User: The target is the DUF7455 domain-containing protein from Arcanobacterium.

Target sequence: MNEKHEEFLESSNQDTYKLTTLDRCDACGAQAYVRAQMPFGVLLFCAHHAKKYQEKISQLATSVLDETYRIQA

Starting nanobody, numbered sequentially along the chain: QVQLVESGGGLVQAGGSLRLSCAASGFTVSRNTMRWYRQAPGKEREWVAAIEDDDGTTYYADSVKGRFTISRDNAKNTVYLQMNSLKPEDTAVYYCNVLRLKGDEDPGTYWGQGTQVTVSA

The two are predicted to dock like this:
Amino acid sequence: MNEKHEEFLESSNQDTYKLTTLDRCDACGAQAYVRAQMPFGVLLFCAHHAKKYQEKISQLATSVLDETYRIQA
Amino acid sequence: QVQLVESGGGLVQAGGSLRLSCAASGFTVSRNTMRWYRQAPGKEREWVAAIEDDDGTTYYADSVKGRFTISRDNAKNTVYLQMNSLKPEDTAVYYCNVLRLKGDEDPGTYWGQGTQVTVSA
Repeated sequence: MNEKHEEFLESSNQDTYKLTTLDRCDACGAQAYVRAQMPFGVLLFCAHHAKKYQEKISQLATSVLDETYRIQA
Repeated sequence: QVQLVESGGGLVQAGGSLRLSCAASGFTVSRNTMRWYRQAPGKEREWVAAIEDDDGTTYYADSVKGRFTISRDNAKNTVYLQMNSLKPEDTAVYYCNVLRLKGDEDPGTYWGQGTQVTVSA
């Protein structure tokens, strides 16, 4: 049902990613691709550290923005 | 209960070196990711370096890579930042920080009060 999305939106994909190069992983300082809203505040993670801490993020985060598709095929 | 106390800041000439210390209590430094941040006047706080829990892998911001070294002494429960080849743009208040996400009862991020580093031209 969303076949047109791929063909039609390639030229109009103008919504920027919510995370930019200014968003840094709280564990290592690399570019963040995951933002987790935790009870004690927001944490940002690169793909590696998002995976390392995925159990804790799953247990505690009230919302998660995951943009790791940007770096995988 | 969690405390981080930075020390070792001061005034130094460009090209000089300083070693900052962060004495931790209420948690074990080797089981947590320890970080250094800095904040220059009128600027936002900037991540500088980190040492990971467990294996102690280190990471550095591009602006300090090759000049700064983060390390830890587990027996003293203390983290260090060795700063070499200092430049005036390194002038800032330096903060130690812990990221507690593994197995602890109080997950969170915790900050020290900071230590001033001033690098004169």

Expert: All structures here are computed, and every statement about binding rests on a prediction for the interface, not a measurement.

User: What happens in the first round, with nanobody mutations E52D, R100L and P107M?

Expert: Predicted affinity decreases. In the starting design, E52 in CDR2 packs against and hydrogen-bonds to target H49, and forms a salt bridge with target K52. In CDR3, P107 rests on target F40 and L60, while R100 has no consistent partner. The variant cannot be placed reliably on the target, and no single mutation can be blamed. The starting design stays as the baseline.

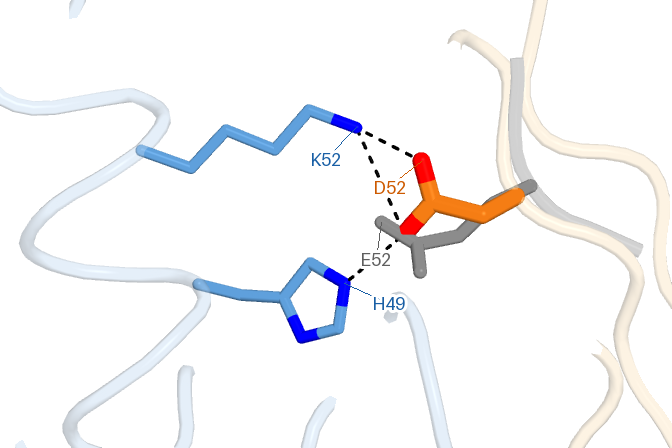
E52D beside target H49 and K52, with the old side chain in gray, the new one in orange and target residues in blue. In every panel, a dashed line is a polar contact in that particular model; some don't hold up in repeat predictions, and the text doesn't count them.

User: What about L99F in CDR3?

Expert: It is predicted to weaken binding greatly. L99 lies against target A27 and L43, a nonpolar patch suited to leucine. Phenylalanine is also hydrophobic, but its rigid ring may not fit there. The modelled complex is too uncertain to confirm that.

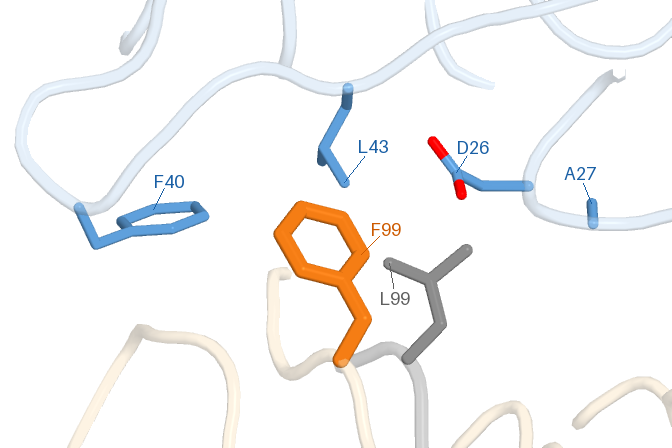
L99F with target D26, A27, F40 and L43.

User: And L99Y?

Expert: Predicted affinity again decreases sharply. Tyrosine brings a ring and a hydroxyl to the same patch, and no dependable binding mode emerges. The two aromatic results suggest that space is limited, and the baseline keeps L99.

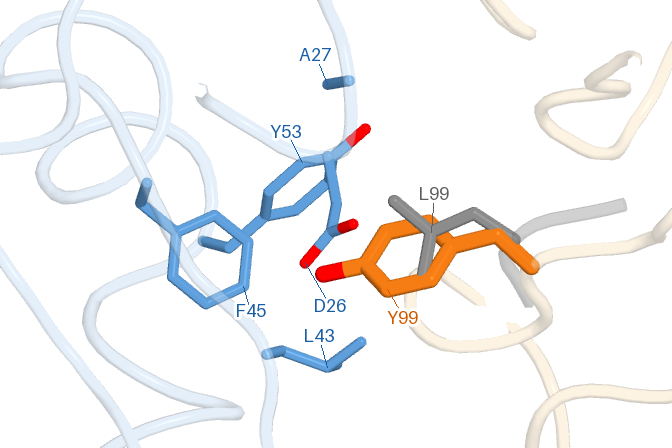
L99Y near target D26, A27, L43, F45 and Y53.

User: How does G108E, also in CDR3, fare?

Expert: It is predicted to diminish binding severely. G108 only grazes target F40, and the variant's position on the target is uncertain. Glutamate may put a charge too near that hydrophobic ring, or the loop may need glycine's backbone freedom. G108 stays.

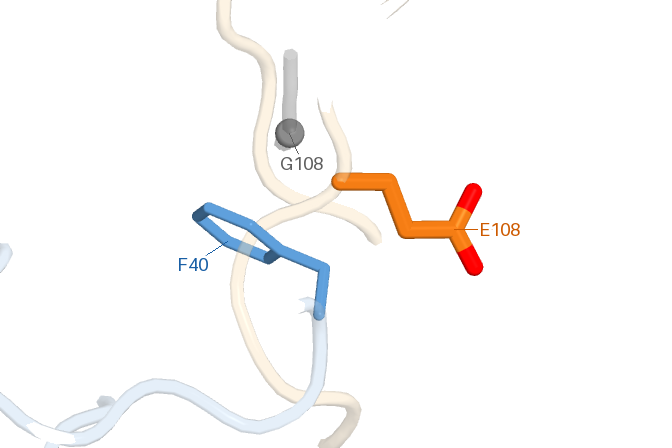
G108E near target F40, with the variant laid onto the earlier design's pose.

User: What does T33L do in CDR1?

Expert: This mutation is predicted to strengthen binding. Threonine's hydrogen bond to target Y53 disappears, and leucine packs against target A27 instead. Covering that small nonpolar side chain appears to be worth more than the polar contact. T33L enters the baseline.

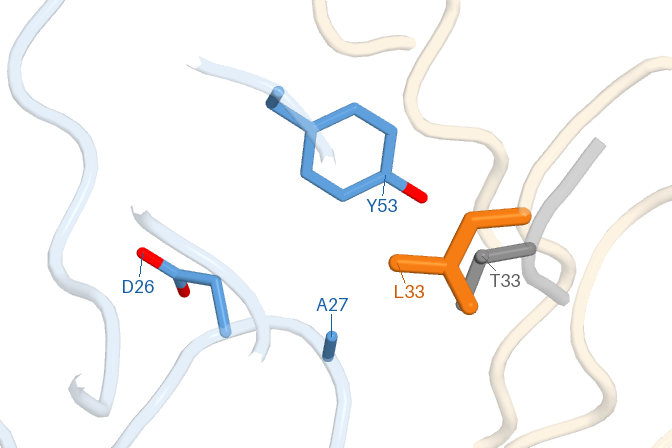
T33L among target D26, A27 and Y53.

User: What if that position then changes with L33R?

Expert: Predicted affinity decreases steeply. The leucine against target A27 becomes a long, charged side chain, and the complex can no longer be modelled with confidence. Arginine is probably a poor match for a spot that favors nonpolar packing, so L33 remains.

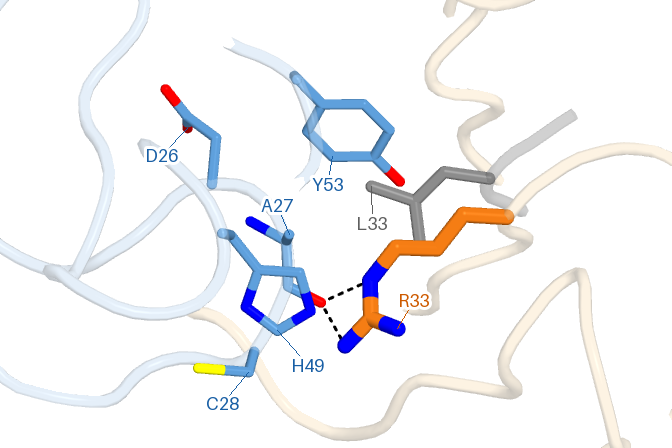
L33R with target D26, A27, C28, H49 and Y53.

User: How about L33Q, E52R and L101F together?

Expert: The combination is predicted to weaken binding markedly, and is dropped. In the baseline, L33 meets target A27, E52 engages target H49 and K52, and L101 in CDR3 packs against target F40, Y53 and K56. The variant has no trustworthy placement. A polar glutamine, a positive arginine facing the target's lysine and a bulkier ring are all possible causes.

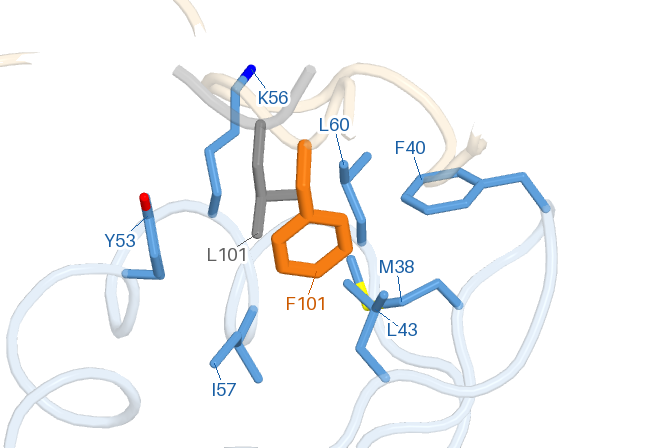
L101F, laid onto the earlier design's pose, with target M38, F40, L43, Y53, K56, I57 and L60.

User: What comes of P107F?

Expert: Predicted affinity decreases. Phenylalanine touches the same target residues as proline, F40 and L60, while nanobody L101 loses its packing against target K56. The larger side chain may shift CDR3 without gaining a new partner. The baseline is unchanged.

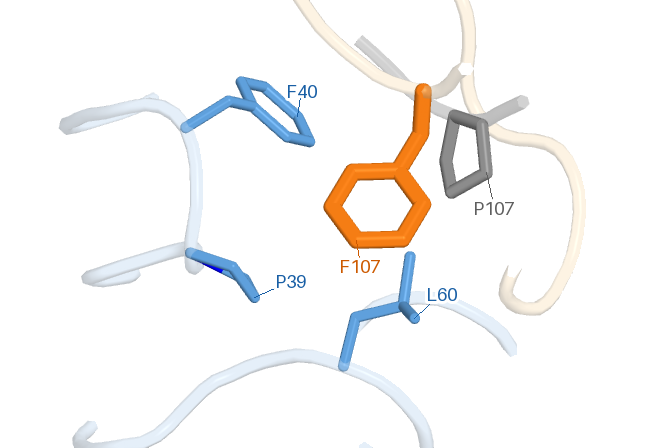
P107F beside target P39, F40 and L60.

User: And L33T with E52D and T109A?

Expert: This set is predicted to diminish binding substantially. Position 33 gives up packing on target A27 and regains its hydrogen bond to target Y53. D52 keeps the hydrogen bond to target H49 and the salt bridge to target K52, but no longer packs on H49. Nanobody D54 also pairs with K52. In CDR3, T109 brushes target F40 and L43, whereas alanine brushes only F40.

Undoing T33L probably contributes, though this round cannot separate the effects. None of the mutations is kept.

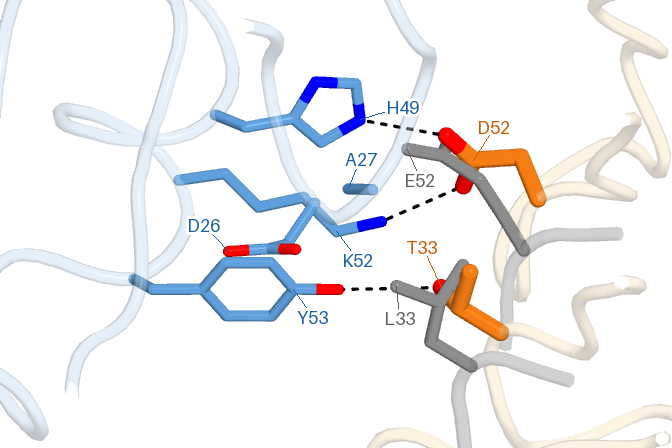
E52D and L33T with target D26, A27, H49, K52 and Y53.

User: What is the result of L101Y?

Expert: A large decrease in affinity is predicted. L101 sits against target F40, Y53 and K56, whose rings and lysine carbon chain offer a largely nonpolar surface. Tyrosine may be too bulky and polar for it, though the uncertain complex leaves the cause open. Leucine stays.

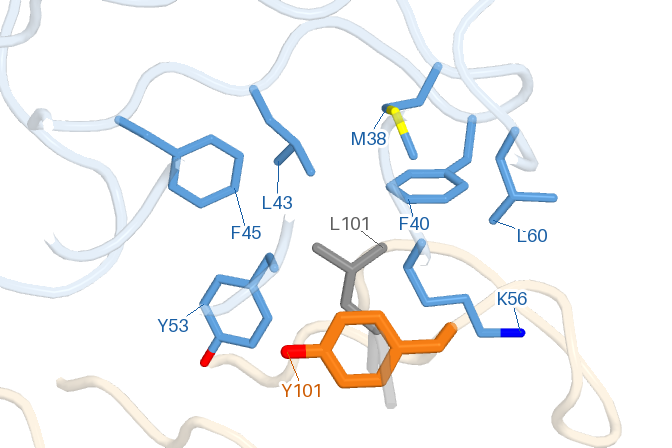
L101Y, laid onto the earlier design's pose, among target M38, F40, L43, F45, Y53, K56 and L60.

User: How does T109S turn out?

Expert: It is predicted to boost binding, and joins the baseline. Serine keeps threonine's light contact with target F40 and loses the one with target L43. The contacts do not explain the gain, although removing a methyl group while keeping the hydroxyl might let CDR3 settle more comfortably.

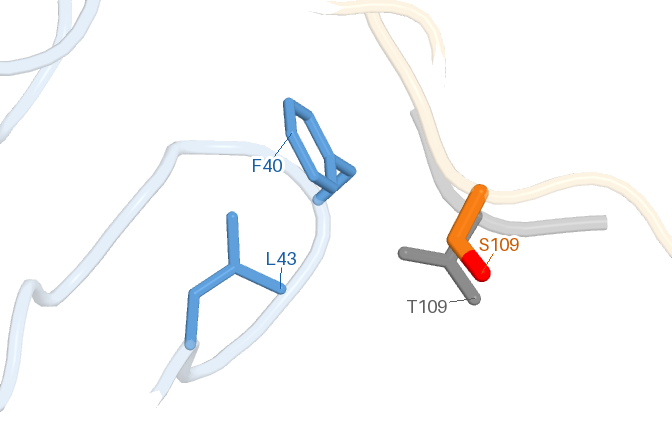
T109S next to target F40 and L43.

User: What about R35I, E52D and P107V?

Expert: Predicted affinity increases. In CDR1, R35 has a salt bridge to target D26 and a hydrogen bond to its backbone, whereas isoleucine only skims it. Framework W47 now packs against D26 and hydrogen-bonds to that backbone. D52 has none of glutamate's steady contacts with target H49 and K52, but nanobody D53 gains a hydrogen bond to target Y53. Where P107 packs on target L60, valine lightly touches target F40, K56 and L60.

Some packing is lost as well: nanobody Y59 leaves target H49, L101 leaves target F40, and K102 leaves target Y53. The smaller residues at 35 and 52 may allow the nanobody to sit differently, but the credit belongs to the whole set, which is carried forward.

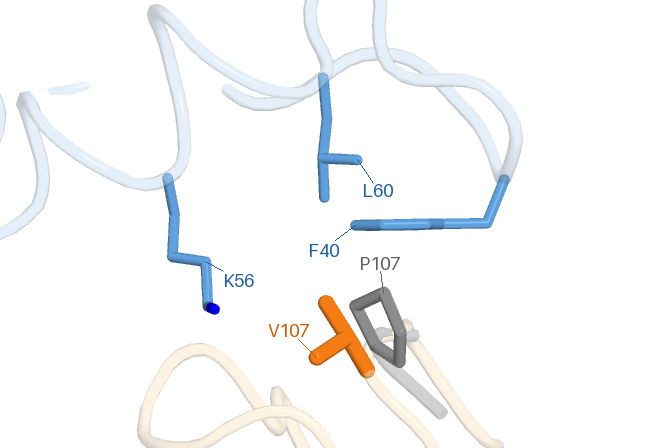
P107V with target F40, K56 and L60.

User: What do Y59F, L101Y and D104W do to that baseline?

Expert: Together they are predicted to weaken binding drastically. Beforehand, Y59 in CDR2 rests on target C28, L101 packs against target L43, F45 and Y53, and D104 in CDR3 forms a salt bridge with target K56. Afterwards, no reliable arrangement is found. L101Y is already unfavorable alone, and tryptophan cannot make the salt bridge, so either could contribute. The set is discarded.

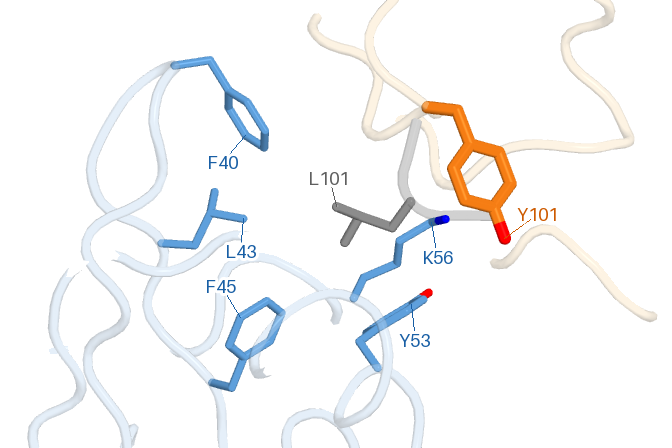
L101Y, laid onto the earlier design's pose, near target F40, L43, F45, Y53 and K56.

User: And I35T, D53E and S109V?

Expert: These are predicted to diminish binding, so the baseline holds. Each new residue keeps its predecessor's contacts: T35 grazes target D26, E53 in CDR2 bonds with target K52 and Y53, and V109 packs on target F40. Elsewhere, nanobody L101 leaves target L43 and F45 for K56, while L99 picks up F45. That shift in hydrophobic packing may be the cost, but it cannot be traced to one mutation.

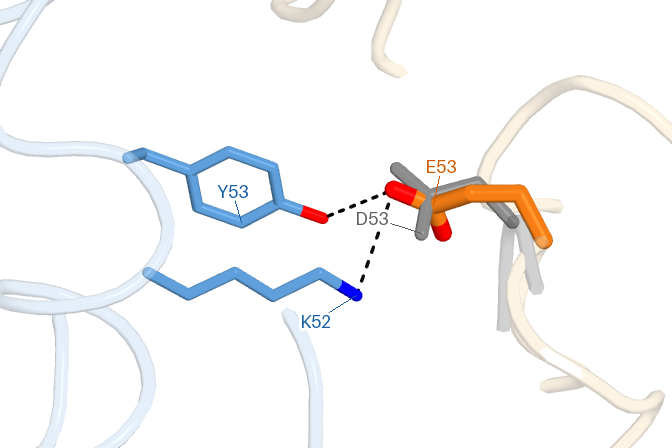
D53E beside target K52 and Y53.

User: What does L101F do by itself?

Expert: Predicted affinity decreases, and L101 is retained. The ring keeps leucine's contacts with target L43, F45 and Y53 and adds M38, F40 and K56. Nanobody V107 packs on target L60, and nanobody K102 moves away from the like charge of target K52. However, the salt bridge from nanobody D104 to target K56 is lost. As with tyrosine, a ring here may disturb the loop, offsetting the broader contact.

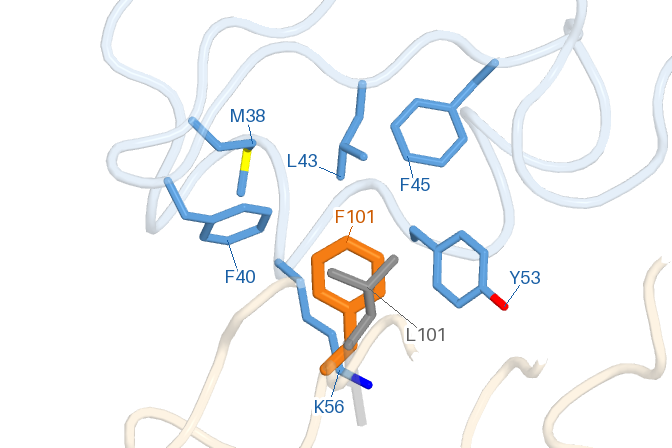
L101F among target M38, F40, L43, F45, Y53 and K56.

User: How about L101F combined with L33T and K102Y?

Expert: Here the predicted decrease in affinity is large. T33 still touches target A27, though with a smaller, more polar side chain. F101 adds target M38 and K56 to leucine's partners. Replacing K102 in CDR3 removes a positive charge near target K52, but tyrosine finds no lasting contact. The loss fits the earlier preferences for leucine at 33 and 101, and leaves the effect of K102Y itself unknown. The baseline stands.

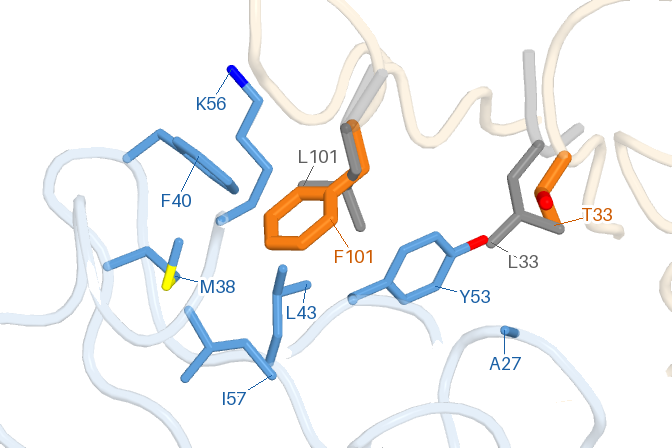
L101F and L33T with target A27, M38, F40, L43, Y53, K56 and I57.

User: What happens with I35F?

Expert: It is predicted to weaken binding considerably. Isoleucine only skims target D26, while phenylalanine presses against both D26 and A27. Framework Y37 loses its hydrogen bond to D26, and W47 loses its packing there. Nanobody L33, L99 and V107 gain packing on target Y53, F40 and L60 respectively, and K102 moves off target K52, yet these changes do not compensate. The ring probably crowds the aspartate away from its framework partners. I35 stays.

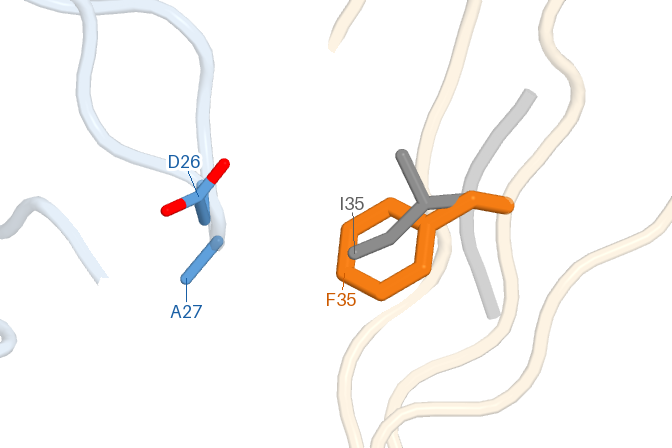
I35F beside target D26 and A27.

User: And S109L?

Expert: This mutation is predicted to diminish binding strongly, and is not kept. Leucine packs on target F40, as serine does in this baseline. Nanobody D53, L99 and V107 gain packing on target Y53, F40 and L60 respectively, and K102 again leaves target K52. These contacts offer no clear reason for the loss, though serine's advantage over both threonine and leucine suggests limited room.

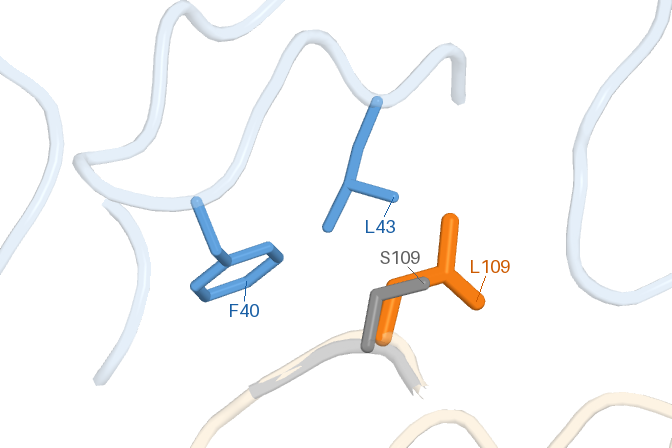
S109L near target F40 and L43.

User: Which design is best overall, and what does this target want from a binder?

Expert: The best design carries T33L, R35I, E52D, P107V and T109S. Its modelled interface is confident, and its predicted affinity is far higher than at the start.

Final sequence: QVQLVESGGGLVQAGGSLRLSCAASGFTVSRNLMIWYRQAPGKEREWVAAIDDDDGTTYYADSVKGRFTISRDNAKNTVYLQMNSLKPEDTAVYYCNVLRLKGDEDVGSYWGQGTQVTVSA

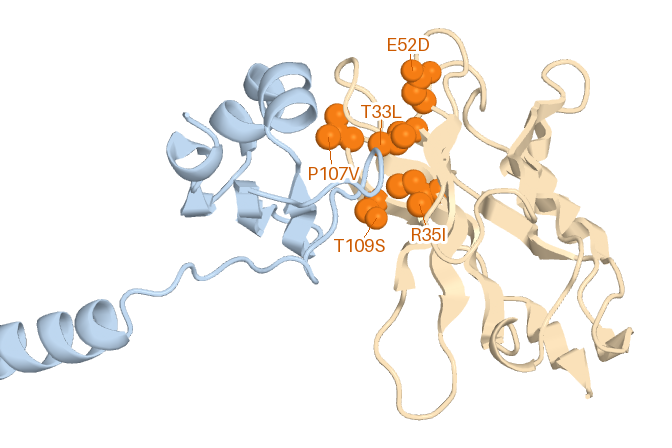
The final complex, with the target in pale blue, the nanobody in pale orange and side chains that differ from the start as orange spheres.

The predictions favor leucines on the target's nonpolar surface: nanobody L33 on A27, L99 on L43, and L101 on L43, F45 and Y53. In the target's D26 to G29 loop, D26 takes hydrogen bonds from framework Y37 and W47, while W47 and Y59 pack against C28. On the target's helical face, acidic side chains meet the lysines: nanobody D53 and D54 pair with K52, and D104 with K56. D53 also hydrogen-bonds to target Y53, and the backbone of nanobody G103 to K56.

Near target F40, the predictions favor small residues, G108 and S109. I35, D52 and V107 are supported only as a group. They disfavor aromatic rings at nanobody positions 35, 99, 101 and 107, arginine at 33, glutamate at 108 and leucine at 109. Larger side chains that add contacts often lower predicted affinity here, so a close fit appears to matter more than extra bulk.